# Side-chain replacements in a minibinder against a DUF86 domain-containing protein

The target was a DUF86 domain-containing protein from Coriobacteriia, possibly a single domain of it.

Target sequence: MSAKATDLARIQEMFDLITETQGQIERLGITEERFKRPATDADRLFSEAIMNRVLRVTEEAGSLSDEALAHYEFERRAIKGVRNRLAHAYGDVDTDIVWDVVQGDFPKLLEGCQAYCDDLGLELESARR

Starting binder: MRSEVRRVLRIIAANPRKFGEAARIARRVLDGEASEEDRREIRRFLKEEFDFSEEDAEEALRP

The predicted pose of the binder on its target:
Amino acid sequence: MSAKATDLARIQEMFDLITETQGQIERLGITEERFKRPATDADRLFSEAIMNRVLRVTEEAGSLSDEALAHYEFERRAIKGVRNRLAHAYGDVDTDIVWDVVQGDFPKLLEGCQAYCDDLGLELESARR
Amino acid sequence: MRSEVRRVLRIIAANPRKFGEAARIARRVLDGEASEEDRREIRRFLKEEFDFSEEDAEEALRP
Repeated sequence: MSAKATDLARIQEMFDLITETQGQIERLGITEERFKRPATDADRLFSEAIMNRVLRVTEEAGSLSDEALAHYEFERRAIKGVRNRLAHAYGDVDTDIVWDVVQGDFPKLLEGCQAYCDDLGLELESARR
Repeated sequence: MRSEVRRVLRIIAANPRKFGEAARIARRVLDGEASEEDRREIRRFLKEEFDFSEEDAEEALRP
């Protein structure tokens, strides 16, 4: 695939991951407290899943071409820094960082996805789940 | 089908004003309803309009 087609595929994946994660947090009623201090097996699984979603989103964002990344408020080095901290955590992952990415960075990444698609006159498709 | 190819087809299918008949064909491919003619057309479209390699375009043809 061309670099442009690869960027489009990554942007659709980021859109899917972010919107699915936000929707699941809302529908399951996952609070900051439940995420950071899970009390049940289900909540522990939810927290691990959210951590995985953040890792996958930051990987896709960090792999975008410079042209595509220009539509986002993030520098490539900052994205790699978050990714490295998450990838190198031992034992307990730093849940404060993960939660901050979900609450602060995910909306900004969605804005970047929209800006890129607006420039191309395209609409992204919601994932069928 | 590879996930990245599927994502490109989803974008094509979501944009019928931009891609016309190719969007309808892409939807049929995604839904597993593509005819043999549909498969030939989407392979051609991916190669010509999205610069897919022969290998990637062939992946879109697999059931």

No experiment stands behind these structures or binding outcomes; all are predictions.

## 1. F50→L

When F50→L was introduced into the starting binder, predicted binding was weakened. F50, in helix 3, hydrogen-bonded to target S2 through its backbone, and leucine did the same, so the contacts did not explain the loss. The starting sequence remained the working design.

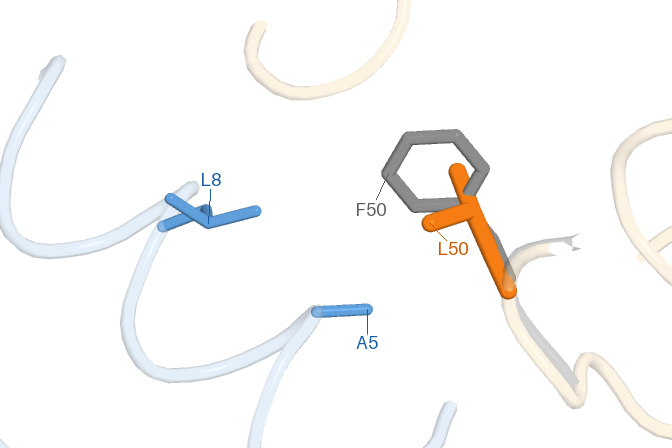
F50→L near target A5 and L8, with the old side chain in gray, the new one in orange and target residues in blue. Dashes in these pictures mark polar contacts in a single prediction; the text counts only contacts that most of the models share.

## 2. R27→Y + D51→Y

Modelled binding after R27→Y + D51→Y was far worse than that of the working design. R27, in helix 2, had formed a salt bridge with target E125, while loop residue D51 only grazed target M1 and S2. The variant could not be placed reliably and was dropped. Losing the charge pair was a plausible cause, though either tyrosine could have contributed.

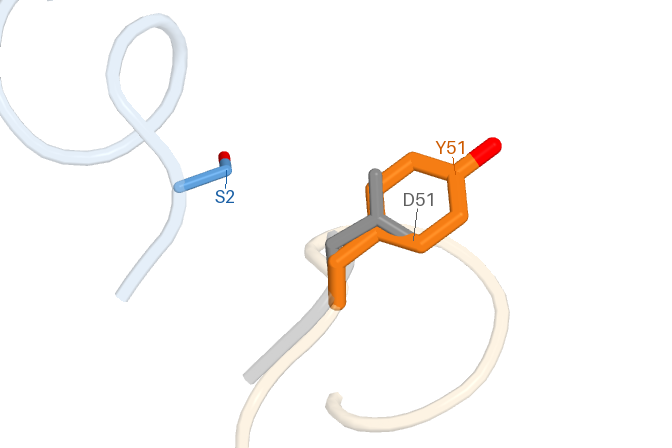
D51→Y beside target S2.

## 3. R7→H

In the R7→H variant, the predicted interaction with the target was greatly strengthened. Both side chains lay against target A9, Q12 and E13 from helix 1, but histidine traded the salt bridge with E13 for a hydrogen bond. Nearby, binder I11 lost its contact with target Q12. The compact ring may have fitted this helical surface better than a long, flexible arginine, although the contacts alone hardly accounted for so large a gain. This became the working design.

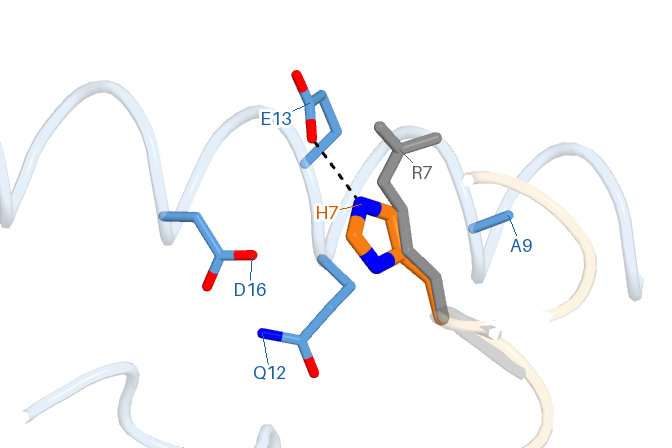
R7→H with target A9, Q12, E13 and D16.

## 4. F50→D

When F50→D was introduced, the computed complex was weaker. In the working design, F50 now rested against target A5 as well as bonding to target S2. Aspartate kept only a glancing contact with S2, and binder D56 lost its hydrogen bond to the backbone of target M1. Since leucine had also fallen short, the large aromatic ring perhaps helped seat this part of the binder. F50 stayed.

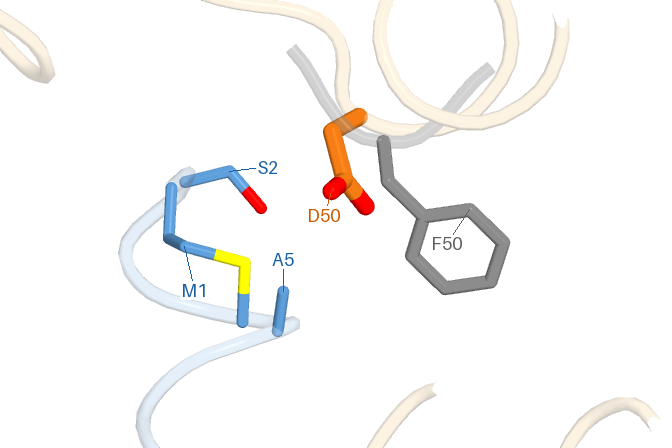
F50→D with target M1, S2 and A5.

## 5. H7→R + A14→S

With H7→R + A14→S in the working design, predicted binding was sharply weakened. Arginine regained its salt bridge with target E13, and serine, farther along helix 1, touched target E125 as alanine had. Undoing the favorable histidine replacement probably explained much of the loss, but serine's share was not isolated. Neither replacement was kept.

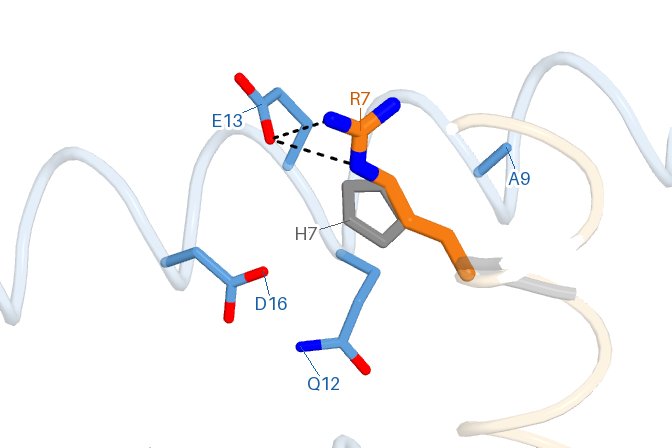
H7→R with target A9, Q12, E13 and D16.

## 6. H7→R + I11→R

After H7→R + I11→R, computed binding was much poorer than the working design's. I11, in helix 1, had nestled among target L8, L122 and L124, and the variant had no dependable bound arrangement. Burying a charge among leucines is usually costly, but the simultaneous loss of H7 from its site at target E13 confounded that reading. Both replacements were discarded.

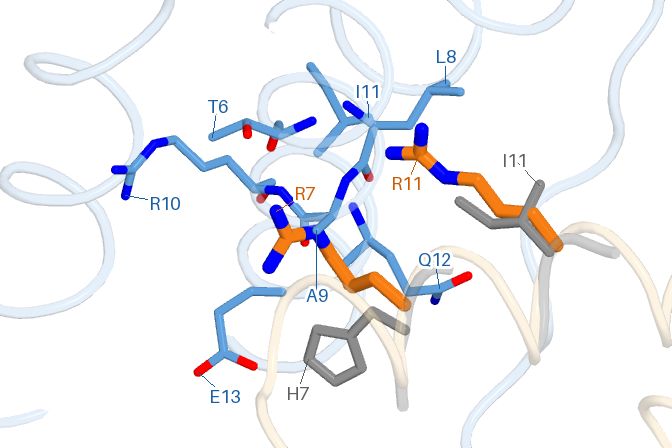
H7→R + I11→R laid onto the earlier design's pose, near target L8, A9, Q12 and E13.

## 7. R27→K

In the R27→K variant, the modelled interaction was weakened. Lysine kept the positive charge but made no lasting target contact, so the salt bridge with target E125 disappeared. Binder I11 also lost touch with target L124. Arginine's longer reach and broad guanidinium group seemed to matter beyond charge alone, and R27 was retained.

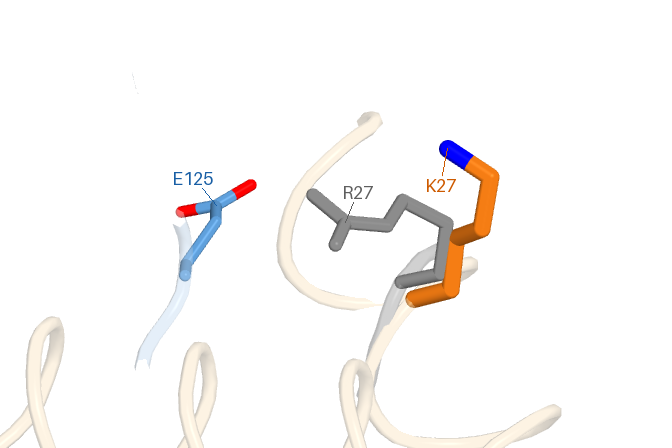
R27→K beside target E125.

## 8. K18→F

When K18→F was introduced, the predicted complex was far weaker. From the loop after helix 1, K18 had hydrogen-bonded to the backbone of target L120 and lain along target L122. The variant's position on the target was uncertain. A phenyl ring might suit a neighboring leucine but cannot donate that hydrogen bond, which may have been the deciding loss. K18 stayed.

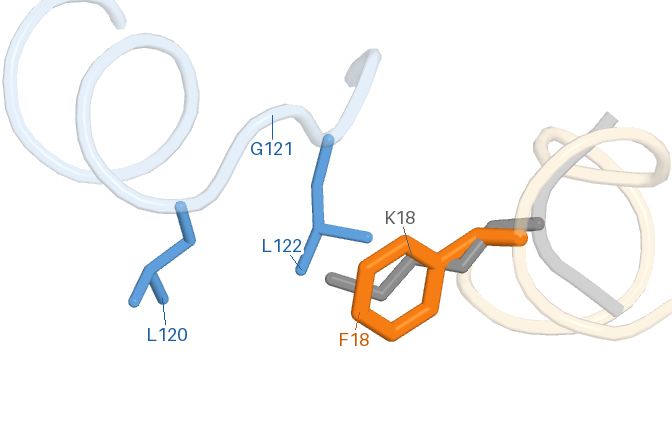
K18→F with target L120, G121 and L122.

## 9. I11→S

Introducing I11→S into the working design greatly reduced predicted binding. No convincing complex emerged, and the variant was set aside. Small, polar serine presumably could not fill the space that isoleucine occupied among target L8, L122 and L124. Unlike variant 6, this showed that position 11 was sensitive in its own right.

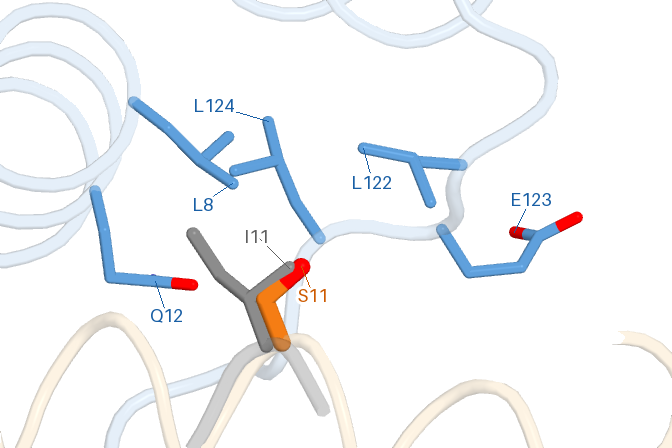
I11→S with target L8, Q12, L122, E123 and L124.

## 10. K18→R

Predicted binding after K18→R was on par with that of the working design. Arginine preserved both the hydrogen bond to the backbone of target L120 and the packing against target L122. Set beside the phenylalanine result, this suggested that the site suited a long side chain ending in a positively charged donor. The working design kept lysine.

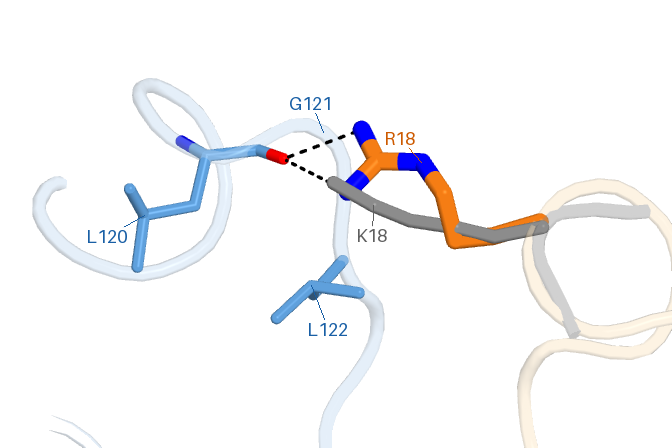
K18→R with target L120, G121 and L122.

## 11. I11→F

In the I11→F variant, the computed interaction was severely weakened. Phenylalanine still touched target L8, L122 and L124, and also reached target Q12, C117 and E123. A wider footprint was thus no guarantee of a better fit: the rigid ring may have crowded a site that suited isoleucine. With serine also disfavored, both size and hydrophobicity appeared to count. I11 was kept.

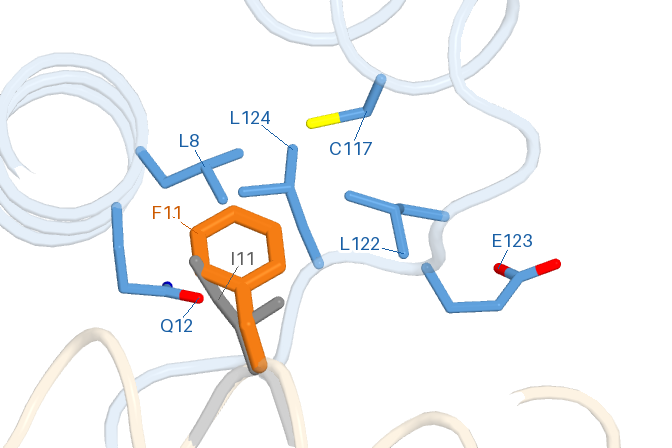
I11→F with target L8, Q12, C117, L122, E123 and L124.

## 12. N15→E + F52→I

When N15→E + F52→I was introduced, the modelled complex was much weaker. In separate binder loops, N15 had contacted target L122 and E123, hydrogen-bonding to the latter's backbone, and F52 had leaned on target M1. The variant could not be positioned with confidence and was dropped. Glutamate lacks asparagine's amide donor and might have been repelled by target E123, but its effect could not be separated from that of isoleucine.

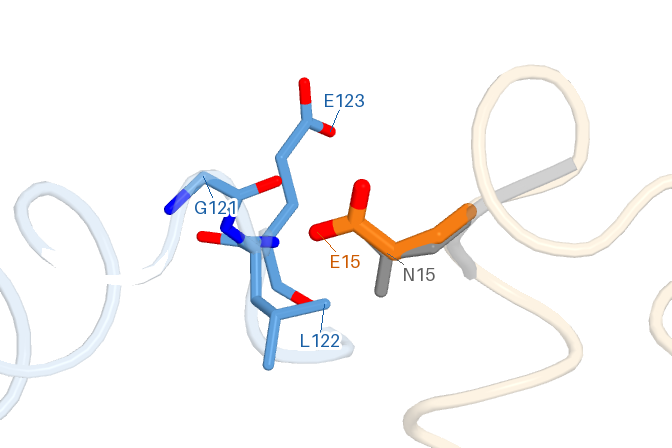
N15→E laid onto the earlier design's pose, with target G121, L122 and E123.

## 13. V5→E + F19→K

With V5→E + F19→K in the working design, predicted binding fell steeply. V5, in helix 1, had scarcely reached target M1, whereas loop residue F19 had packed against target L122. No reliable binding geometry was found. Each replacement put a charge in place of a hydrophobic group, which could have disturbed the interface or the binder's own fold. Neither was carried forward.

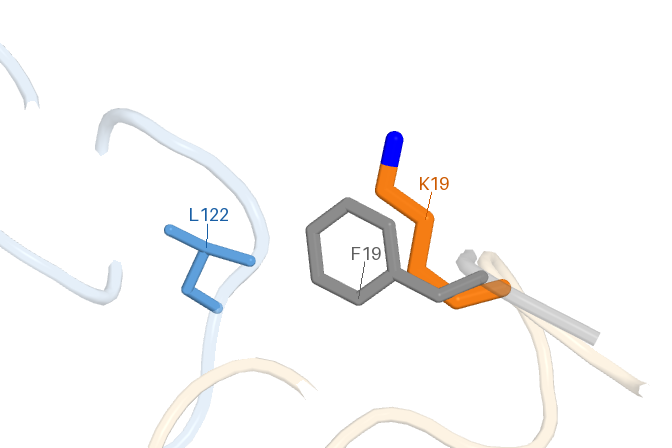
F19→K laid onto the earlier design's pose, beside target L122.

## 14. A14→I + D51→Q

Computed binding after A14→I + D51→Q was better than that of the working design. Isoleucine kept alanine's contact with target E125, while glutamine settled against target S2, which aspartate had only brushed. A larger packing surface at position 14 or a longer, neutral side chain at 51 could have helped, and neither was tested alone. Both entered the working design.

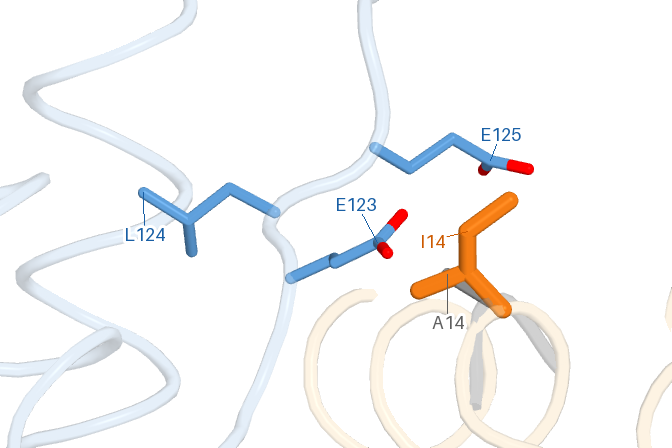
A14→I with target E123, L124 and E125.

## 15. F19→R

In the F19→R variant, the predicted interaction was greatly weakened. The ring that had rested on target L122 was gone, and no trustworthy placement remained. This single replacement supported what variant 13 had only hinted at, that position 19 probably needed a hydrophobic side chain. F19 stayed.

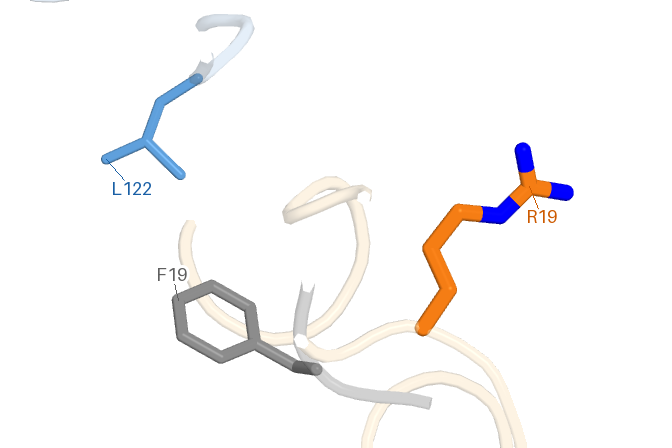
F19→R laid onto the earlier design's pose, beside target L122.

## 16. H7→K + R10→I

When H7→K + R10→I was introduced, the complex was predicted to be far weaker. R10, in helix 1, had packed against target Q12 and E125, formed salt bridges with target D16 and E125, and hydrogen-bonded to the E125 backbone. The variant had no well-defined bound position and was discarded. Isoleucine could supply none of those polar interactions, but H7 was lost too, so the cause remained ambiguous.

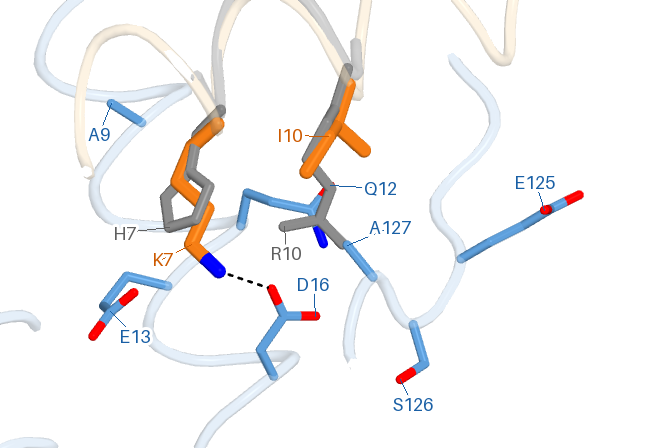
H7→K + R10→I with target A9, Q12, E13, D16 and E125.

## The final design and what the predictions favor

The best design was variant 14, carrying R7→H + A14→I + D51→Q. Its interface was modelled with confidence, and its predicted binding was far better than that of the starting binder.

Final sequence: MRSEVRHVLRIIAINPRKFGEAARIARRVLDGEASEEDRREIRRFLKEEFQFSEEDAEEALRP

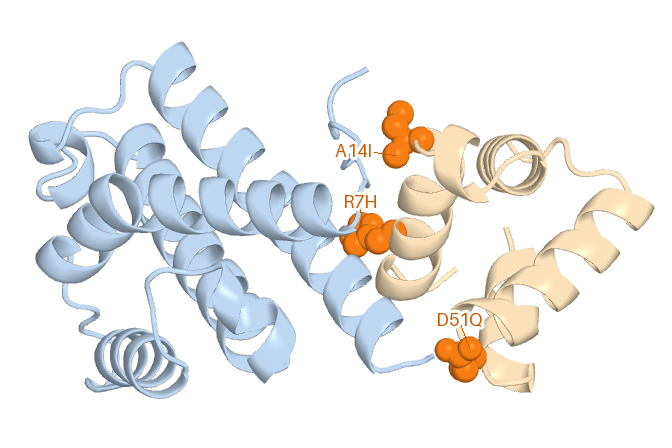
The whole final complex, with the target in pale blue, the binder in pale orange and side chains that differ from the start as orange spheres.

The predictions favored an interface carried by helix 1 and the following loop. At its center, they preferred a medium-sized hydrophobic residue, isoleucine, at binder position 11 against target L8 and L124, with binder F19 against target L122. Around these, histidine was preferred to arginine at position 7 facing target E13, arginine to lysine at 27 facing target E125, and either lysine or arginine served at 18 to reach the backbone of target L120.

Binder R10, bridging target D16 and E125, and binder N15, bonded to the backbone of target E123, looked worth keeping, though neither was replaced alone. Near the target's N terminus, phenylalanine was favored at binder position 50. Binder I14 and Q51 were supported only as a pair.

The predictions argued against serine or a bulky ring at 11, a positive charge at 19, loss of the donor at 18 and smaller side chains at 50. Neither an added salt bridge nor a broader set of contacts was enough to ensure better predicted binding.